# Reading a Nanobody Interface on a YbaB/EbfC Family Protein

The target is a bacterial YbaB/EbfC family DNA-binding protein, and the sequence shown may be only one domain of it. The surface that the binder covers has two parts. One is a helix whose exposed side chains are mostly charged: Lys62, Lys66, Glu69, Glu73 and Lys76, with the greasy Ile70 among them. The other is a strand region with His18, Ile19, Glu20, Ala21 and Thr31, flanked by Ile17 and by Lys16 from another helix. A binder here has to satisfy both positive and negative charges and still find some nonpolar contact.

Target sequence: MELRKEAKNIQAKLKKIHIEASDDNNNVKITMDAEQKVLKVEILQEVAKEQMESALVDAMNKAIKKSQEIAAENMKGILGDLSAGM

The binder is a nanobody, a single antibody domain that grips mainly through three loops, CDR1 to CDR3. Residues are numbered sequentially along each chain shown, not by an antibody scheme.

Starting nanobody: QVQLVESGGGSVQPGESLRLSCQASGRIFSYLSMAWYRQAPGKQRELVARIYTNGTKIYGDSAWGRFTISRDNTRNTVYLQMTSLNVEDTAVYYCNGAFGSSGSSSGGIQYWGRGTQVTVSS

A model of the two together, with the target as the first chain:
């Protein structure tokens, strides 16, 4: 099977999609694009160092996982599947 | 079965704000990712924003920086706060619900509202 669309079109779409993710306790919020460029980190509550470190790991992993899912959905669209959006 | 009912649409001037609401029937709301789509005359329907069950949000290019999606699971309601509206935001806005974390493009079961008109004109 041969793709007819260039990876450049997918990159352009992913750069325009923005992801906001927070840890379960809402201590931090991460904003990134779907190419995983981190755009903003917001400290929402002051907590102990260890709690903040865990919150950052949680929020970052949520954002990264979502970016991977968005990229996969865009690849399905290129492979000829009908998609209802991004 | 889920029914989605949008409200909050209307006519406003450029630069003004609107808040859209979508209320879902039934008890499965907390299992749905919720989204707002819009369709302007002559254009394809586009994703504005989606919020997942774990609170993660995504925004399309047209909404980024100006619109905020949120949800209230106790009221079975998703919201779209729109600020700095311009004439290009004129469209019918549709509420969407989809099962799980996979979103609408994965081919899972989806629910759609009938839409609410937003008109931005001077």
């Amino acid at each position: 099977m041969e793709l007819r669309k260039e990876a450049k079109n997918i990159q352009a779409k992913l750069k325009k999609i923005h992801i906001e993710a927070s840890d379960d306790n809402n201590n931090v919020k991460i904003t990134m694009d779907a190419e995983q460029k981190v755009l903003k980190v917001e400290i929402l509550q002051e907590v102990a160092k260890e709690q903040m470190e865990s919150a950052l790991v949680d929020a970052m992993n949520k954002a990264i996982k979502k970016s991977q899912e968005i990229a996969a959905e865009n690849m399905k669209g290129i492979l000829g599947d009908l998609s209802a959006g991004m | 079965q889920v029914q989605l009912v949008e409200s909050g649409g209307g006519s406003v001037q450029p630069g003004e704000s609107l808040r859209l609401s979508c209320q879902a029937s039934g008890r499965i709301f907390s299992y749905l990712s919720m989204a707002w789509y819009r369709q302007a005359p002559g254009k394809q329907r586009e994703l504005v924003a989606r919020i997942y069950t774990n609170g993660t949000k995504i925004y399309g290019d047209s909404a980024w920086g100006r619109f905020t999606i949120s949800r209230d699971n106790t009221r079975n309601t998703v919201y779209l706060q729109m600020t700095s509206l311009n004439v290009e935001d004129t469209a019918v806005y549709y509420c969407n619900g989809a099962f799980g974390s996979s979103g609408s493009s994965s081919g899972g079961i989806q629910y759609w509202g009938r839409g609410t008109q937003v008109t931005v004109s001077s």

At the start, CDR2 does much of the work. The binder's Tyr52 and Thr56 rest on target Lys66, Ile58 sits against Ile19 and Ile70, and Lys57 and Tyr59 make backbone-to-backbone hydrogen bonds with Glu20 and His18. In CDR3, Ser101 and Ser105 hydrogen-bond to Lys66 and Glu73. Framework residues Asp61 and Trp64 touch the strand side and Lys16.

Both the structures and the verdicts on binding come from computer predictions, not from laboratory measurement. Each round changes the working design, which is the best version so far.

## Round 1: T56I

Does T56I, in CDR2, weaken binding?

Result: No, predicted binding looks unaffected, and the working design keeps Thr56. Threonine lies against target Lys66, while isoleucine reaches both Lys62 and Lys66. Elsewhere, the binder's Trp64 loses its hydrogen bond to target His18. The wider nonpolar contact and the lost hydrogen bond may roughly cancel.

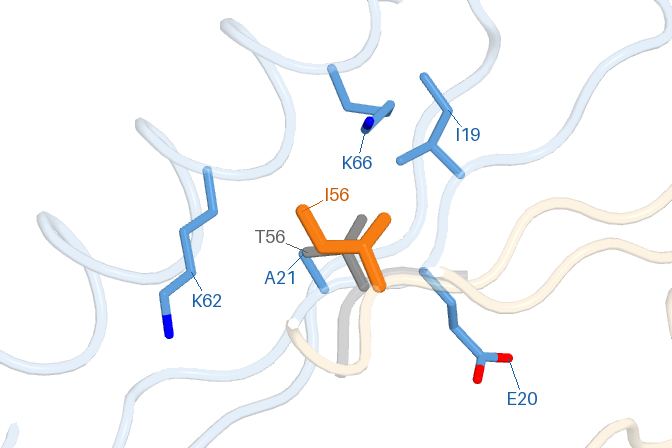
Close-up of T56I near target Lys62, Lys66 and Ala21, with the old side chain in gray, the new one in orange and the target's residues in blue. Here and below, any dashes link polar atoms that lie close in one sampled model; the text counts only contacts that most of the models share.

## Round 2: Y59H

Should Y59H, at the end of CDR2, be considered a gain-of-binding mutation?

Result: No, it is predicted to lose binding, and by a large margin, so Tyr59 stays. The backbone hydrogen bond to target His18 survives the change. What disappears is the side chain's contact with target Glu20. Histidine is smaller than tyrosine, and a likely inference is that it fills this place less well.

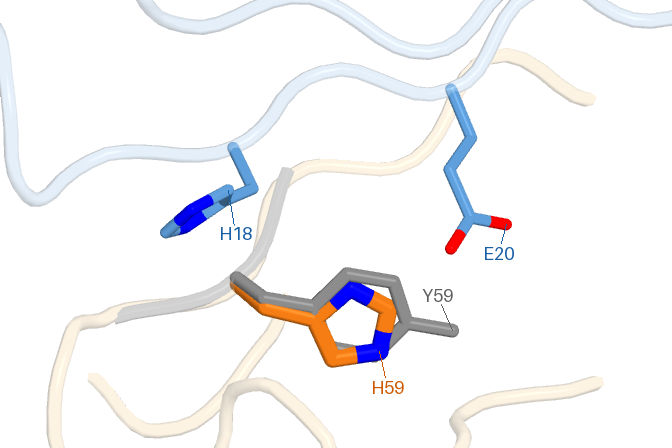
Close-up of Y59H beside target His18 and Glu20.

## Round 3: S105N with S106N

Two neighbors in CDR3 change together, S105N and S106N. A help, a hindrance, or neither for binding the target?

Result: Neither, really. Predicted binding is about the same, and both serines stay. Ser105 gives up a hydrogen bond to target Glu73, and Asn105 finds no lasting partner. At 106, a slight touch on Glu73 becomes a slight touch on Lys76. The lost hydrogen bond seems to have been worth little, perhaps because it lies among polar, charged groups.

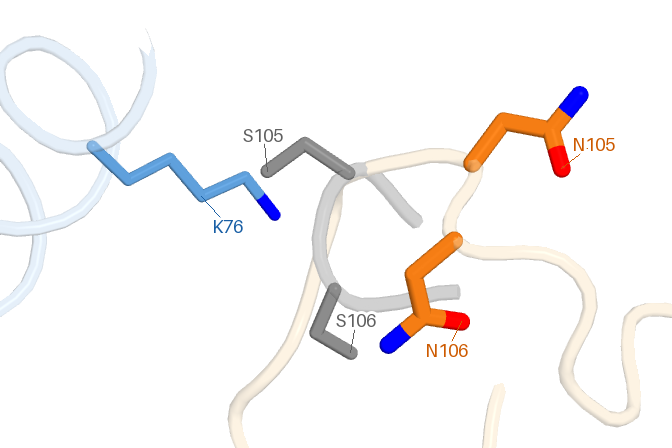
Close-up of S105N and S106N near target Lys76, with the old binder laid onto the new pose.

## Round 4: Y52D

Does Y52D, in CDR2, improve binding to the target?

Result: Yes, the modelled binding is better, and Asp52 joins the working design. Tyrosine only rests against target Lys66, whereas aspartate forms a salt bridge with it. Nearby, the binder's Asn54 now contacts Lys62, and Ile58 trades Ile19 for Lys66. One drawback is that Asp52 sits close to target Glu69, which is also negative. The likeliest reason for the gain is the pairing of opposite charges, which evidently outweighs that repulsion.

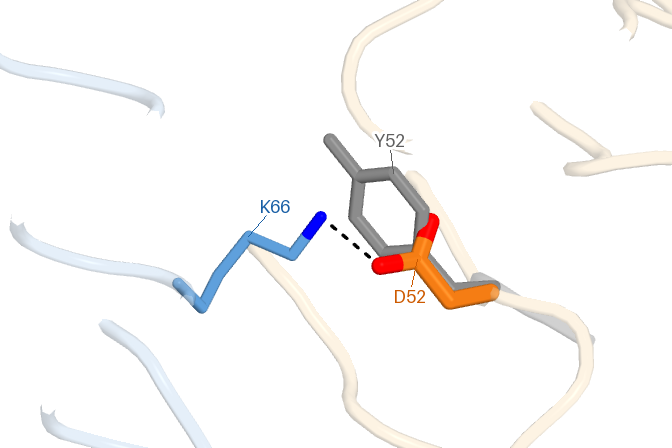
Close-up of Y52D beside target Lys66.

## Round 5: S102N

Does S102N, in CDR3, weaken binding?

Result: No, binding is predicted to be essentially unchanged, and Ser102 stays. The serine makes only slight contact with target Lys66 and Glu73. Asparagine lies against Glu69 instead, and the binder's Ser106 picks up a hydrogen bond to Lys76. These look like additions, yet they bring no visible benefit, and the contacts do not say why.

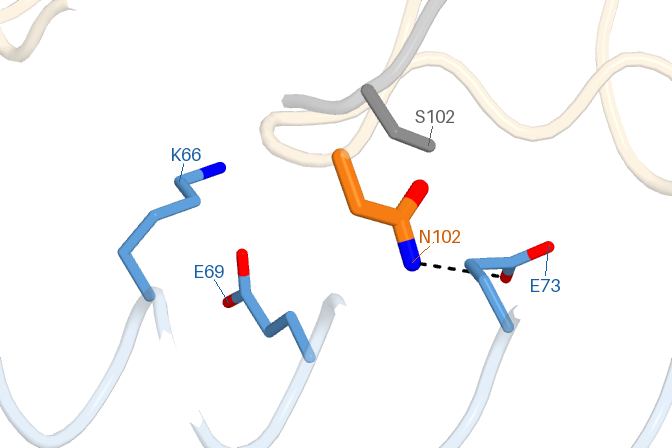
Close-up of S102N near target Lys66, Glu69 and Glu73.

## Round 6: N54G with S105N

Should the pair N54G, in CDR2, and S105N, in CDR3, be considered a gain of binding?

Result: No, the pair is predicted to be neutral, and the working design keeps Asn54 and Ser105. Glycine has no side chain to offer, so the contact with target Lys62 goes. Asn105 grazes Glu73 and Lys76, where Ser105 grazes Glu73 alone. Asparagine's contact with Lys62 therefore appears to contribute little, although a small effect of one mutation could be hiding the other.

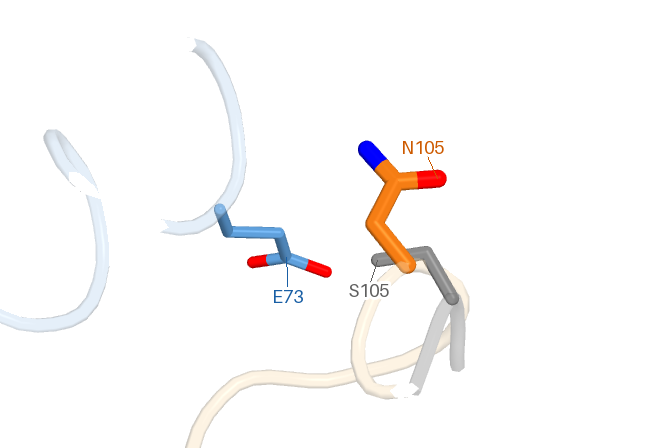
Close-up of S105N near target Glu73.

## Round 7: S101F

What is the verdict on S101F, in CDR3: a help, a hindrance, or neither?

Result: A hindrance. Predicted binding gets worse, and Ser101 stays. In the working design, this serine hydrogen-bonds to target Glu69. Phenylalanine covers more ground, touching Lys66, Glu69 and Ile70, but the hydrogen bond is gone and the binder's Asn54 loses Lys62. More contact is not better contact here, possibly because a large nonpolar ring is a poor match for a mostly charged patch.

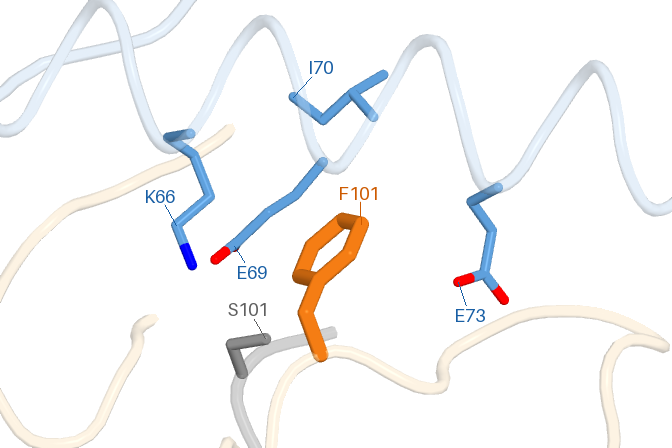
Close-up of S101F near target Lys66, Glu69, Ile70 and Glu73.

## Round 8: Y31K with T56V

Does the combination of Y31K, in CDR1, and T56V, in CDR2, improve binding?

Result: Yes, it is predicted to bind better, and both Lys31 and Val56 are carried forward. Neither Tyr31 nor Lys31 has a lasting contact with the target. At 56, threonine touches only Lys66, while valine reaches Ala21, Lys62 and Lys66. The binder's Asn54 loses its firm contact with Lys62. The visible change favors the nonpolar valine, but the two mutations arrive together, so the gain cannot yet be assigned to either.

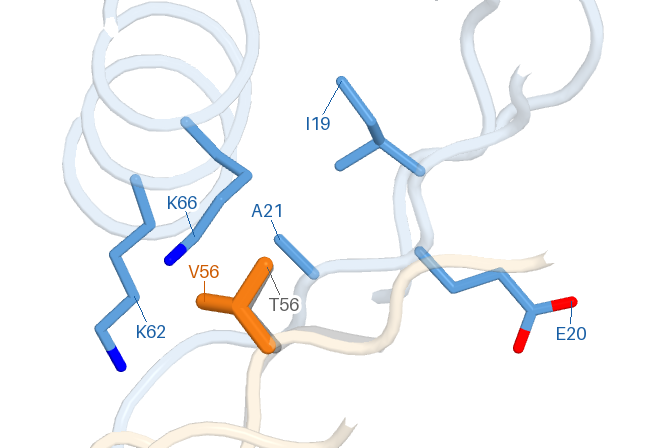
Close-up of T56V near target Ala21, Lys62 and Lys66.

## Round 9: V56T

Does V56T, which restores threonine while Lys31 remains, weaken binding?

Result: No, predicted binding stays about the same, and the working design keeps Val56. Threonine still touches target Ala21 and Lys66 and gives up only Lys62. The two side chains are similar in size, which may be why they are interchangeable. This also casts doubt on valine as the source of the previous gain. Lys31 may matter, but it has no contact to explain how, and it is never tested alone.

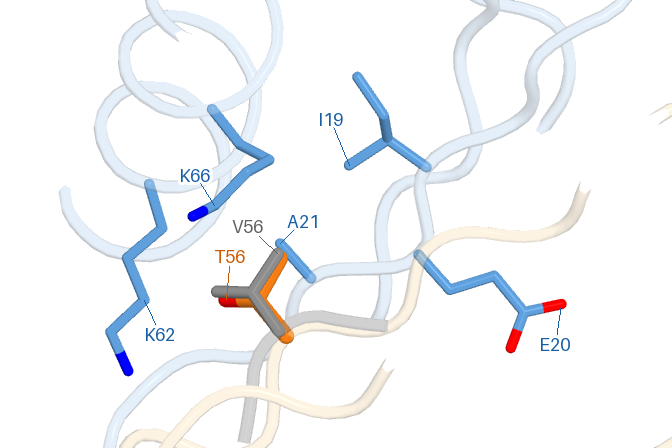
Close-up of V56T near target Ala21, Lys62 and Lys66.

## Round 10: N54D with V56T

Should N54D and V56T, both in CDR2, be considered a gain of binding when made together?

Result: No, the prediction is neutral, and Asn54 and Val56 stay. Asp54 brings a negative charge toward target Lys62 but makes no more than the light contact that asparagine already had. Thr56 again keeps Ala21 and Lys66. An opposite charge probably helps only when it engages its partner, as Asp52 does with Lys66.

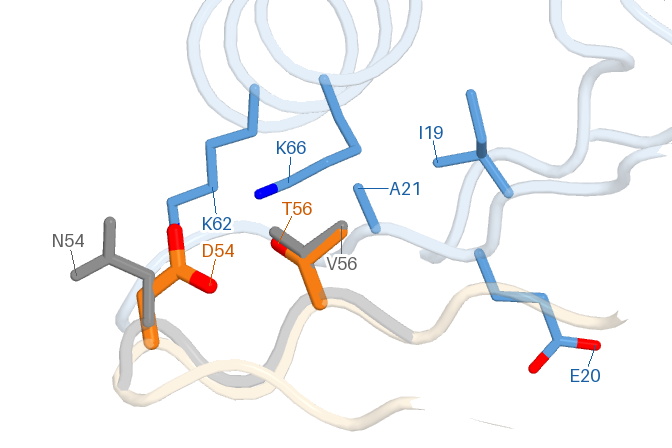
Close-up of V56T and N54D near target Ala21, Lys62 and Lys66.

## Round 11: N54I, I58V and G103Y

Three mutations come together: N54I and I58V in CDR2, and G103Y in CDR3. A help, a hindrance, or neither?

Result: A help. Predicted binding improves, and all three enter the working design. Ile54 rests firmly on target Lys62, where asparagine barely reached it. Val58 keeps the contacts of isoleucine, with Lys66 and Ile70. Tyr103 replaces a glycine that hardly met Glu73 and now covers both Ile70 and Glu73. Tyrosine suits such a mixed spot, having an aromatic ring and a polar hydroxyl. The new contacts are at 54 and 103, but nothing separates the three contributions.

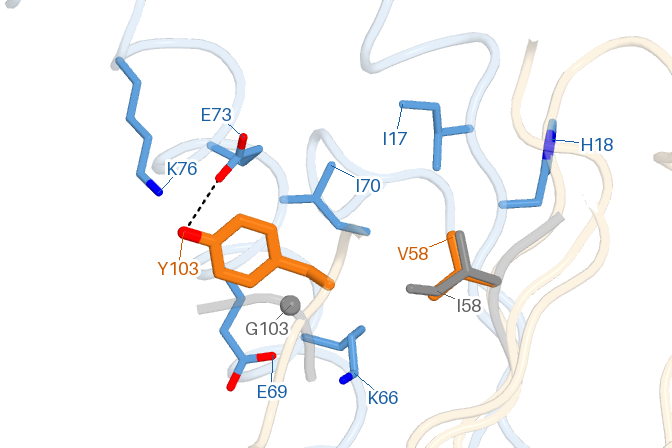
Close-up of I58V and G103Y near target Lys66, Ile70 and Glu73.

## Round 12: G55D with S106N

Does the pair G55D, in CDR2, and S106N, in CDR3, improve binding to the target?

Result: No, it is predicted to be roughly neutral, and Gly55 and Ser106 stay. Position 55 only grazes target Glu20 before and after, so the new aspartate gains no partner from a residue of its own charge. At 106, serine's hydrogen bond to Glu73 gives way to a light touch. That bond seems to carry little weight, though the pairing leaves some doubt.

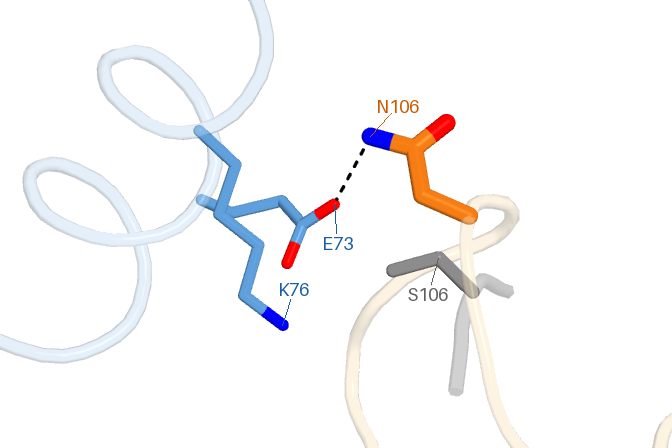
Close-up of S106N near target Glu73 and Lys76.

## Round 13: V56E with Y59L

Does the pair V56E and Y59L, both in CDR2, weaken binding?

Result: Yes, and the predicted loss is large, so Val56 and Tyr59 stay. Glu56 keeps target Ala21 and Lys62 but loses Lys66. Leu59 keeps both the backbone hydrogen bond to His18 and the contact with Glu20. Elsewhere, the binder's Ile54 loses Lys62 and Trp64 loses Glu20. These losses fit the direction of the result but hardly its size. Losing tyrosine's aromatic ring may contribute, as Y59H alone was also costly, but the two mutations are not separated.

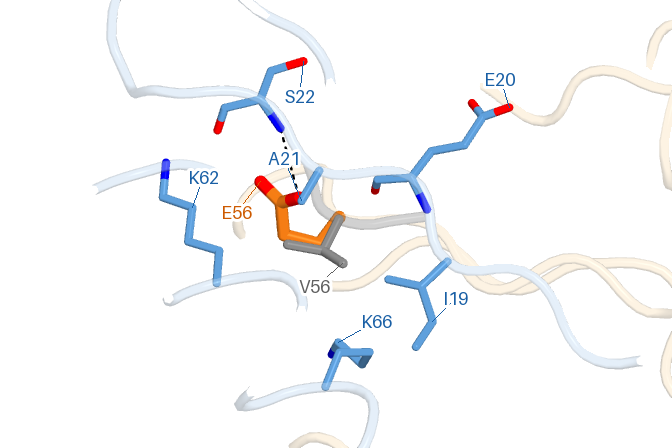
Close-up of V56E near target Ala21, Lys62 and Lys66.

## Round 14: V58L

Should V58L, in CDR2, be considered a gain-of-binding mutation?

Result: No, it is predicted to lose binding, and Val58 stays. Leucine keeps target Lys66 and Ile70 and even adds Ile19, so the contacts do not explain the loss. Shape may: valine and isoleucine, the two residues carried here so far, branch right beside the backbone, while leucine branches one carbon farther out.

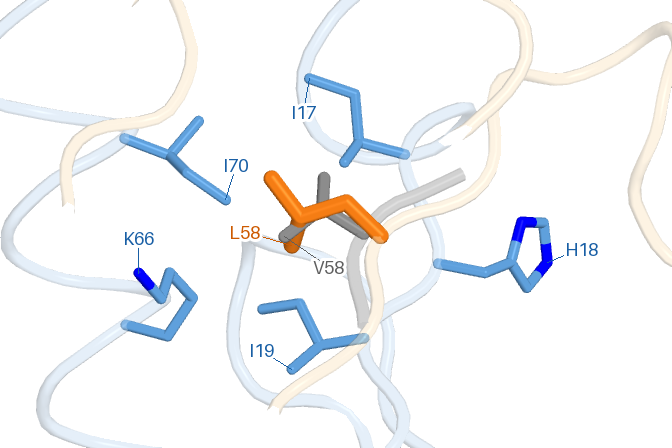
Close-up of V58L near target Ile19, Lys66 and Ile70.

## Round 15: S106H

What is the verdict on S106H, in CDR3: a help, a hindrance, or neither?

Result: Neither, really. Predicted binding is about the same, and Ser106 stays. Serine hydrogen-bonds to target Glu73, while histidine makes no lasting contact at all. Tested alone, the loss of this bond costs nothing noticeable, which suggests that a single polar contact here is dispensable.

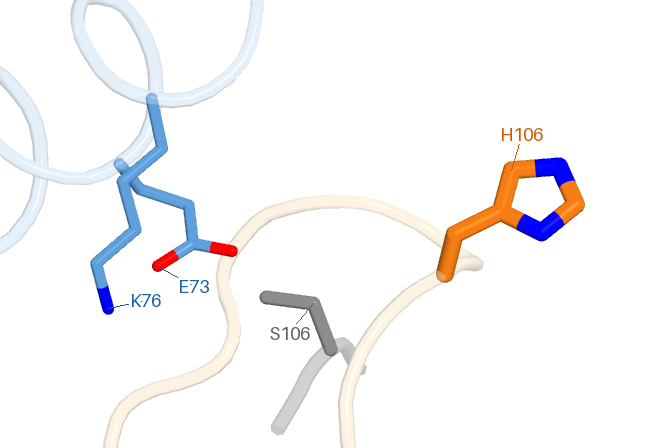
Close-up of S106H near target Glu73 and Lys76.

## Round 16: V56L, Y59I and S101N

Does the trio V56L and Y59I, in CDR2, with S101N, in CDR3, improve binding?

Result: No, it makes predicted binding worse, and none of the three is kept. Leu56 adds target Ile19 to valine's contacts, Ile59 adds His18 while keeping Glu20 and the backbone hydrogen bond, and Asn101 gains a hydrogen bond from its backbone to Lys66. Against this, the binder's Asp52 loses its salt bridge with Lys66, and Trp64 loses Glu20. The broken charge pair is a plausible reason, but the trio cannot be untangled.

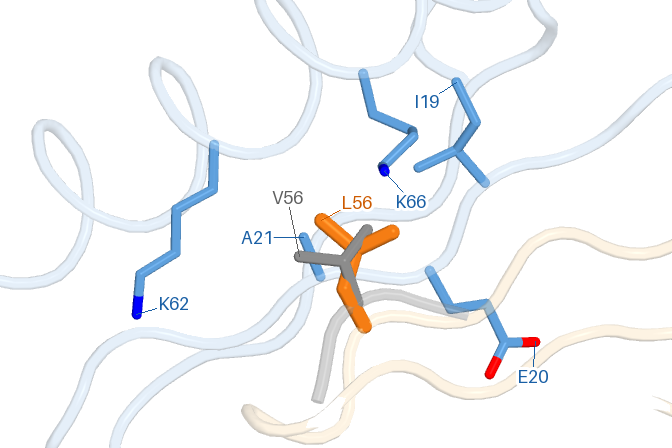
Close-up of V56L near target Ile19, Ala21, Lys62 and Lys66.

## The design at the end

The working design after Round 11 remains the best overall. It carries Y31K, Y52D, N54I, T56V, I58V and G103Y, and it is predicted to bind far better than the starting nanobody, with a confidently modelled interface.

Final nanobody: QVQLVESGGGSVQPGESLRLSCQASGRIFSKLSMAWYRQAPGKQRELVARIDTIGVKVYGDSAWGRFTISRDNTRNTVYLQMTSLNVEDTAVYYCNGAFGSSYSSSGGIQYWGRGTQVTVSS

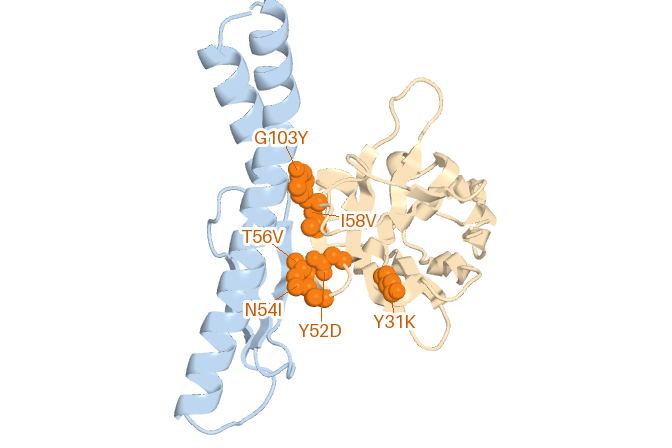
The whole final complex, with the target in pale blue, the binder in pale orange and the side chains that differ from the start as orange spheres.

## What this target wants from a binder

The predictions favor a binder that treats the helix as a charged surface with one greasy spot. The clearest single lesson is at position 52, where a negative side chain pairs with target Lys66 and beats an aromatic one that merely rests on it. Position 59 wants tyrosine. Histidine alone is costly, and leucine and isoleucine both appear in losing combinations, even though the backbone hydrogen bond to His18 persists each time.

Position 58, facing Lys66 and Ile70, favors a compact branched residue such as valine, and leucine is worse. Position 56 accepts threonine, valine or isoleucine. Glutamate and leucine there occur only in losing combinations, so the case against them is weaker. An isoleucine at 54 over Lys62 and a tyrosine at 103 over Ile70 and Glu73 look useful, but their gain is shared with I58V. Lys31 is also part of a gain, with no contact to account for it.

Lys57, Asp61 and Trp64 are never changed. They hold Glu20, Lys16 and the strand around His18 in the final model, so keeping them is prudent rather than proven. Positions 105 and 106 tolerate the substitutions tried, which makes them poor places to seek large gains.

What to avoid, on these predictions, is a bulky nonpolar ring at 101, the loss of tyrosine at 59, and the assumption that more contacts mean tighter binding. S101F and V58L both add contacts and still come out worse.